Designing a helical minibinder against RsfS

How can a small helical protein grip a surface where greasy and aromatic side chains lie among acidic ones? Nonpolar groups tend to seek cover from water, while charged ones seek water or a partner, and here the two kinds are close neighbors. That is the problem posed by this site on the ribosomal silencing factor RsfS from a Paracoccaceae bacterium.

The target sequence is: MQEKSQKTLSTIRDCLEDNKAFDIIEIDLKGKTEEADFMLIATGSSKTQISAISQKVMIKLKKEKVLSKIEGIDNCDWVLIDAGDVILNLFKKEVRNFYDLEKFWGSSF

The starting binder, 88 residues long, is: MSIEEFLEVIKKEMEEILEEMKEEGDKNAKKFEKIIEKMDELIEEPDHEKMKKIIKEMIEELEEVEKDDPLADEIERVKMELRFIYLQ

In silico complex, binder last:
Amino acid sequence: MQEKSQKTLSTIRDCLEDNKAFDIIEIDLKGKTEEADFMLIATGSSKTQISAISQKVMIKLKKEKVLSKIEGIDNCDWVLIDAGDVILNLFKKEVRNFYDLEKFWGSSF
Amino acid sequence: MSIEEFLEVIKKEMEEILEEMKEEGDKNAKKFEKIIEKMDELIEEPDHEKMKKIIKEMIEELEEVEKDDPLADEIERVKMELRFIYLQ
């Protein structure tokens, strides 16, 4: 069975890679929470690039009929896209370093 | 940074937002202050499921305050931070 979360994950990851987001990490949330299956964390080089990537992700998710929500687009130093089973966090480098979100999941073990 | 340390960062950010609301005569200051009071309940809550319930309520209330508020971007940031904890 193809799982919708795996397709959604691939769509977002491919979009990040195609548009040169960097330091892309994928966190498997299955068994840790029931709110989502995966989290993607990535870095954009500028607010403009983050905005462009975010808009392309939203367009692709809409084409795949994935209900999604976006937050942080006005500031674009941190954009969150909630695609249900997959959560994307896209940061400017300095904002990513401040929050250091991937370490929270290490402490959950 | 621990979850407890992160919650304290969020509470401090909310207190700074409230201070600005009071200085500007923001109509939402009283409602926002009530949401901050939930931060104290959240910080002291040992049960994970109850913690998530409190966070969900806070996010819903913040969405109402954010609407048409001149500090909408700052409030949105608090929502994003709480949502991350909610996923824990």

All structures and binding outcomes here are computed predictions rather than measurements, and only experiments could confirm them. The binder meets the target mainly through helix 4, helped by helix 1. Each mutant is built on, and compared with, the best design so far, called the template. Substitutions always refer to the binder.

Q: Binder L87 rests against the target's E35, I87 and W105. What does L87E do?

A: The calculation strongly disfavors it and finds no reliable bound arrangement. The likely reason is that a carboxylate suits neither the nonpolar neighbors nor the acidic one. Leucine stays.

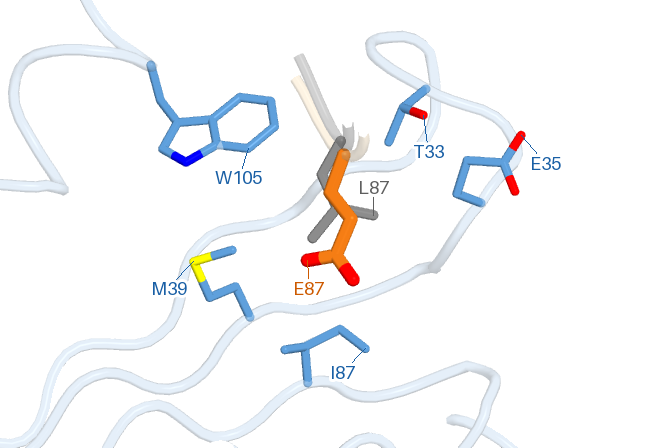
L87E overlaid on the template's pose near target E35, I87 and W105, with the old side chain gray, the new one orange and target residues blue. The close-ups each come from a single predicted structure, whose polar contacts are dashed; some don't hold up in repeat predictions, and the text doesn't count them.

Q: Binder E76 lies against target E71 and hydrogen-bonds to the backbone of target G72, while binder Y86 leans on target E35. How does E76R+Y86E fare?

A: It is a predicted loss, and the template stands. R76 trades the old contacts for a salt bridge with target D74, E86 sits near the like-charged target E35, and binder R83 loses its salt bridge to target E71. Repulsion and lost contacts could both contribute, so neither substitution can be singled out.

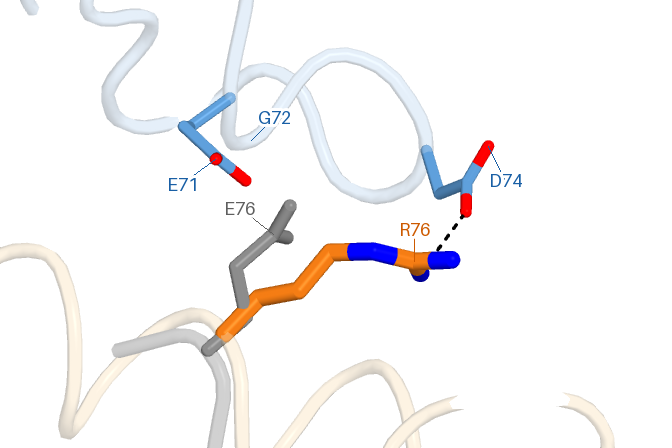
E76R with target E71, G72 and D74.

Q: Binder I85, in helix 4, has no consistent contact with the target. Does I85L matter?

A: The mutant is more likely to bind, by the model, and becomes the template. L85 has no consistent contact here either, although binder R83 now nestles against target E71. The contacts do not really explain the gain; leucine's greater preference for helices is one possibility.

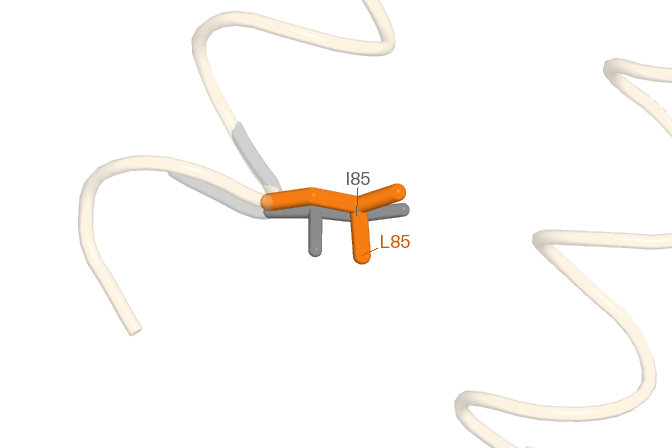
I85L, with no target residue near enough to be drawn.

Q: Binder S2 only grazes target F104, and binder F6 sits against target Y99 and F104. What comes of S2N+F6M?

A: Predicted affinity is higher, and both substitutions are carried forward. N2 remains marginal, M6 keeps both aromatic partners, and binder M1 now reaches target Y99. Flexible methionine may fit between the rings more easily than phenylalanine, but the credit belongs to the pair.

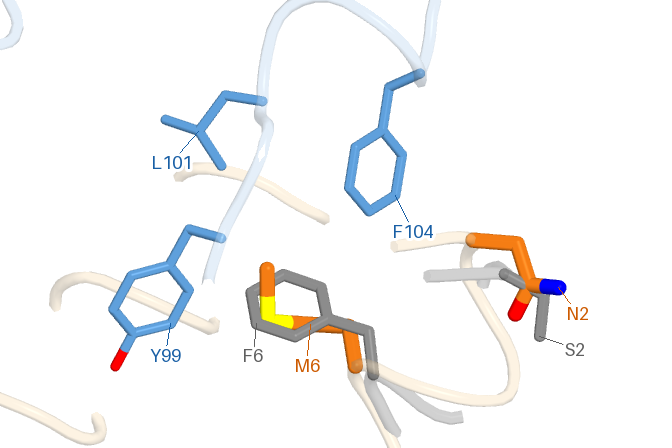
S2N+F6M with target Y99, L101 and F104.

Q: Binder M80 lies across the target's E71, G72, W78 and V79. With an acid among those neighbors, how does M80R do?

A: It is predicted to be very damaging and is dropped. R80 touches target E71, W78 and L80 but makes no salt bridge, and leaves target G72 and V79. Binder R77 also comes off target W78, gaining a hydrogen bond to target Y99. Arginine probably brings an uncompensated charge into a spot better filled by a nonpolar chain.

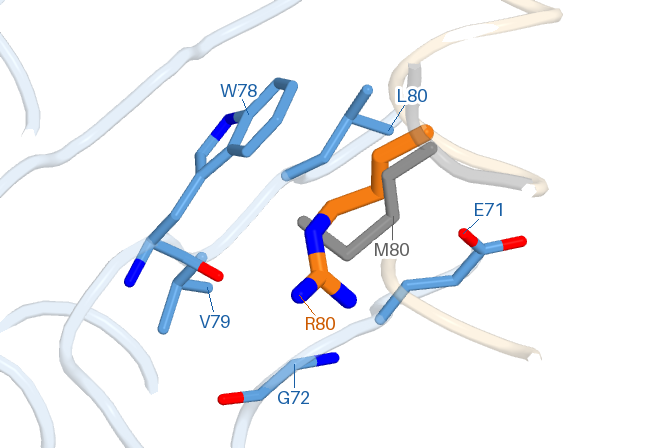
M80R with target E71, G72, W78, V79 and L80.

Q: Binder F84 contacts the target's M39, L101, F104 and W105. What happens with F84Q?

A: The calculation favors it, making this the new template. Q84 keeps target L101 and F104, gives up M39 and W105, and adds W78. Meanwhile binder K52 reaches target E35, and binder R83 reaches target L80. A slimmer, uncharged side chain may let the binder settle closer, even among such greasy neighbors.

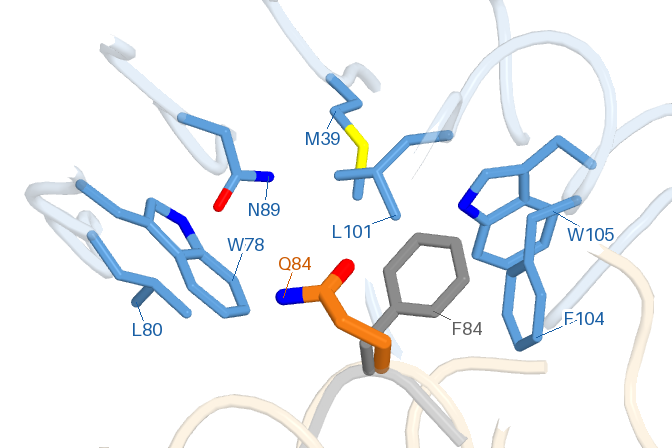
F84Q with target M39, W78, L101, F104 and W105.

Q: Binder E81 rests on target W78 and Y99 and hydrogen-bonds to that tyrosine. What is the effect of E81D, one methylene shorter?

A: A large predicted loss, so glutamate remains. D81 retains both the hydrogen bond and the contact with target Y99 but no longer touches target W78. This suggests that glutamate's length matters along with its acidic tip.

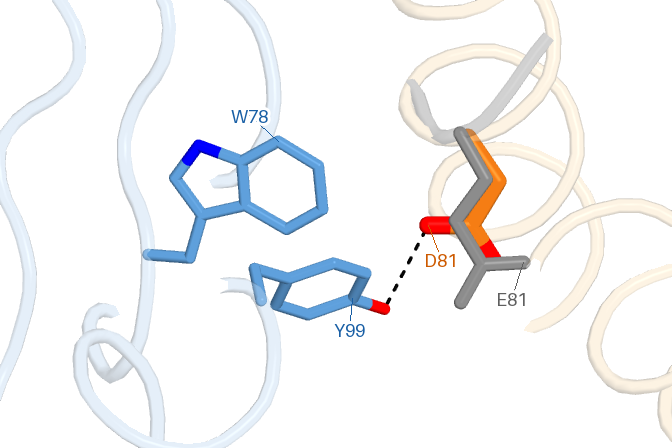
E81D with target W78 and Y99.

Q: Binder R83 touches target E71 and L80 and forms a salt bridge with that glutamate. What about R83K?

A: It is predicted to be tolerated, with no clear gain, and is not adopted. K83 stays against target L80 and pairs with target D82 instead. Nearby, target K69 gains a salt bridge with binder E63 but also comes close to the like-charged binder K79. One ion pair seems able to replace another here.

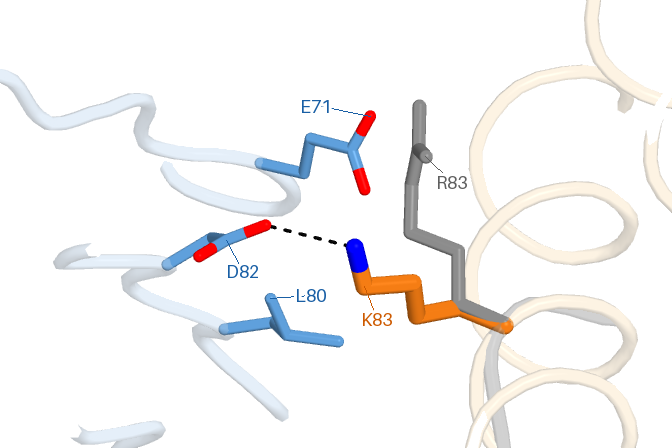
R83K with target E71, L80 and D82.

Q: Binder K79 also forms a salt bridge with target E71. How does K79P turn out?

A: Predicted affinity is lower, and lysine is kept. P79 only brushes target E71. Proline removes the charge and lacks the backbone NH that a helix uses, so either the lost ion pair or a disturbed helix could be responsible.

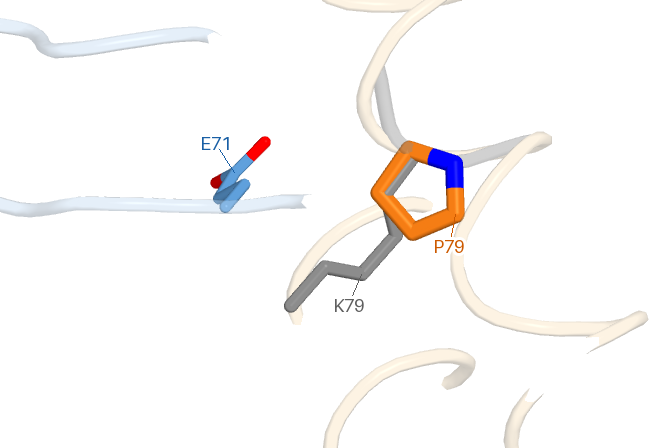
K79P with target E71.

Q: Binder V65, in helix 3, makes no lasting contact with the target. What does V65I bring?

A: The calculation is indifferent, and the template stays. I65 makes no lasting contact either, and a new touch between binder D73 and target N75 brings no evident benefit. An extra methylene away from the interface probably has little to act on.

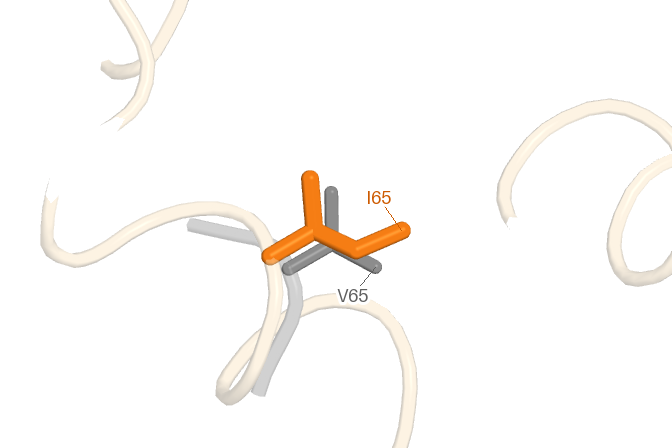
V65I, with no target residue within drawing range.

Q: In helix 1, binder I3 now contacts target F104 and F109, and binder V9 contacts target F98. How does I3P+V9H compare?

A: Predicted affinity is about the same, and the pair is not kept. P3 holds both phenylalanines and adds target S107 and S108, while H9 stays on target F98. Binder L7 and L85 reach target F109, and binder M1 forms a backbone hydrogen bond with target Y99. Added contacts need not yield a predicted gain.

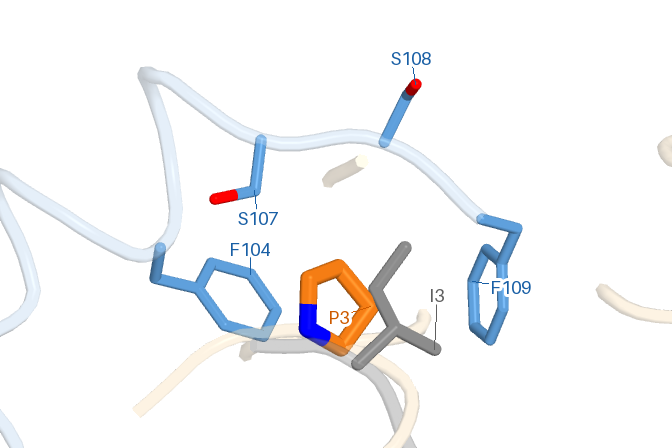
I3P with target F104, S107, S108 and F109.

Q: What does I3P do alone, replacing the isoleucine that meets target F104 and F109?

A: It too is neutral in the model and is set aside. P3 makes the same contacts as in the pair, and binder M1 forms backbone hydrogen bonds with target Y99 and F104. Proline is often comfortable in a helix's first turn, which may be why it costs nothing evident here.

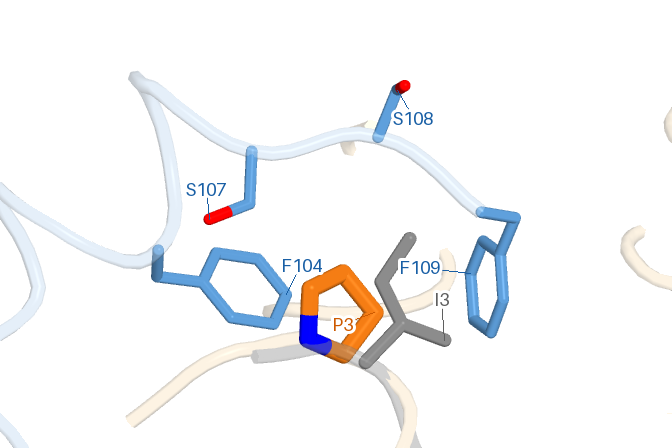
I3P alone, with target F104, S107, S108 and F109.

Q: And V9H alone, replacing the valine beside target F98?

A: The mutant is about as likely to bind as the template, by the model, so valine stays. H9 keeps that contact, and binder M1 again bonds to the backbone of target Y99. The pair's neutrality therefore does not appear to conceal opposing effects.

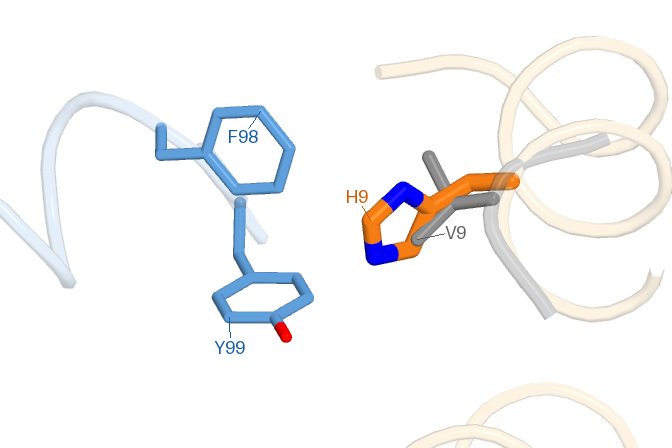
V9H with target F98 and Y99.

Q: Binder N2 skims target F104 and S107. What follows from N2L?

A: There is no appreciable predicted change, and asparagine is retained. L2 skims target K103 and F104, while binder M1 makes backbone hydrogen bonds with target Y99 and D100. The position is probably too peripheral for a greasier side chain to pay.

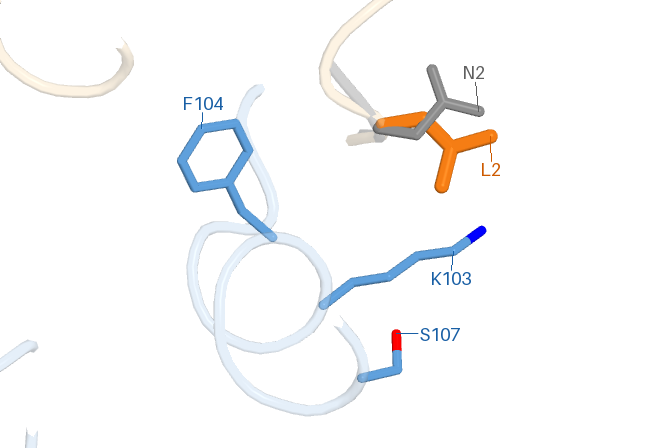
N2L with target K103, F104 and S107.

Q: Return to binder E81, against target W78 and hydrogen-bonded to target Y99. What does E81R do?

A: The mutant is far less likely to bind, by the model, and is discarded. No dependable pose emerges. Arginine has length but is bulkier, positive and unable to accept the tyrosine's hydrogen bond. Taken with E81D, this suggests that the site needs both reach and a suitable tip.

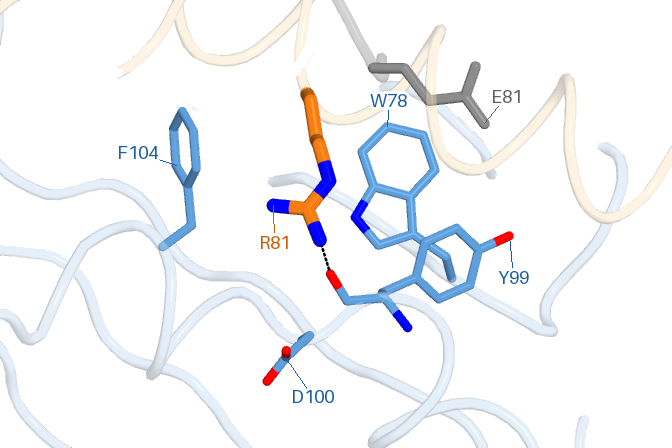
E81R with target W78, Y99, D100 and F104.

Q: Binder D73 sits close to the like-charged target D74. Does D73E change anything?

A: The calculation rates it level with the template, which stands. E73 is still near target D74, so any repulsion presumably persists. Whether removing the charge would help remains untested.

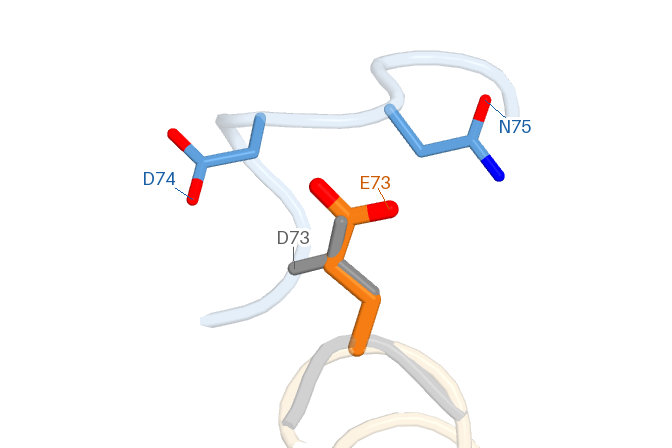
D73E with target D74 and N75.

Q: Binder K79 pairs with target E71, and binder L85 touches target F104 in the present template. How does K79V+L85Q fare?

A: The pair is strongly disfavored by the calculation and is left behind. The model cannot place this binder with confidence. Valine cannot form the salt bridge, and glutamine makes a nonpolar contact polar. K79P hints that position 79 contributes, but neither substitution is tested alone.

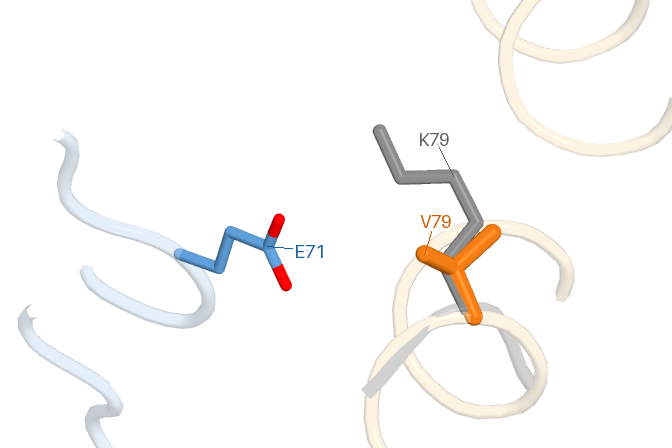
K79V with target E71.

Q: Binder M6 lies against target Y99 and F104. What is the result of M6R?

A: Predicted affinity is much lower, and methionine stays. R6 hydrogen-bonds to the backbone of target Y99 but abandons the close fit against both rings. Binder M1 also leaves target Y99, and binder V9 leaves target F98. Since phenylalanine and methionine both hold these rings, nonpolar contact is probably what this position supplies.

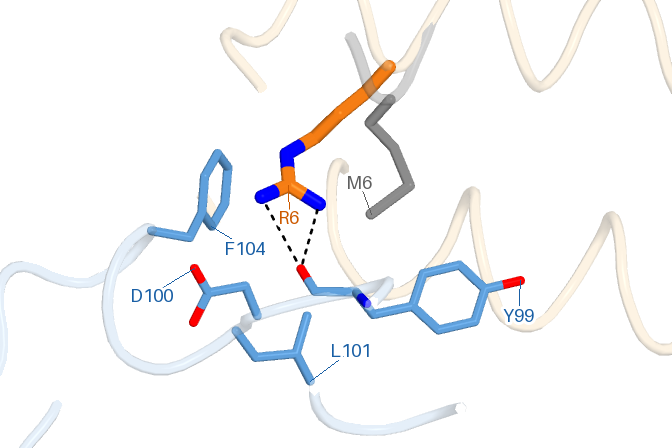
M6R with target Y99, D100, L101 and F104.

The best design overall carries S2N+F6M+F84Q+I85L. It is far more likely to bind than the starting binder, by the model, and its interface is predicted with confidence.

Its sequence is: MNIEEMLEVIKKEMEEILEEMKEEGDKNAKKFEKIIEKMDELIEEPDHEKMKKIIKEMIEELEEVEKDDPLADEIERVKMELRQLYLQ

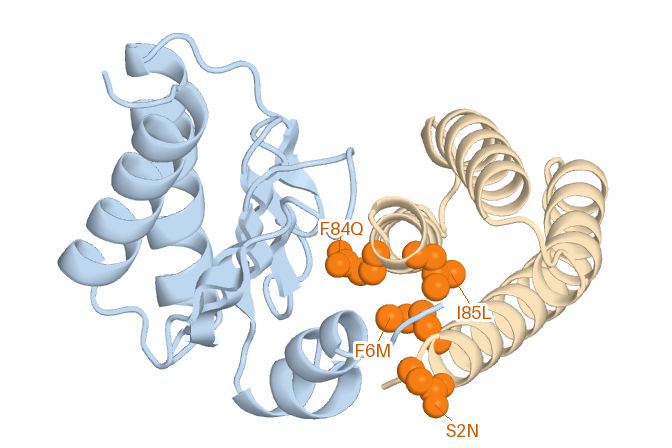
The whole final complex, with the target pale blue, the binder pale orange and side chains that differ from the start as orange spheres.

What does this target want? The predictions favor nonpolar side chains at binder position 6, against target Y99 and F104, at 80, against target W78 and V79, and at 87, against target I87 and W105. The charged replacement tried at each is heavily disfavored. They favor glutamate at binder 81, long enough to lie on target W78 while bonding to target Y99, and they prefer glutamine to phenylalanine at 84 and leucine to isoleucine at 85.

On the acidic side, the predictions favor lysine at binder 79 beside target E71 and accept arginine or lysine at 83. They also favor retaining binder E76 and Y86, although these are tested only together. Binder positions 2, 3, 9, 65 and 73 show some latitude. The calculations argue against charging the nonpolar contacts, shortening or reversing the acid at 81, and placing proline at 79 within the main binding helix.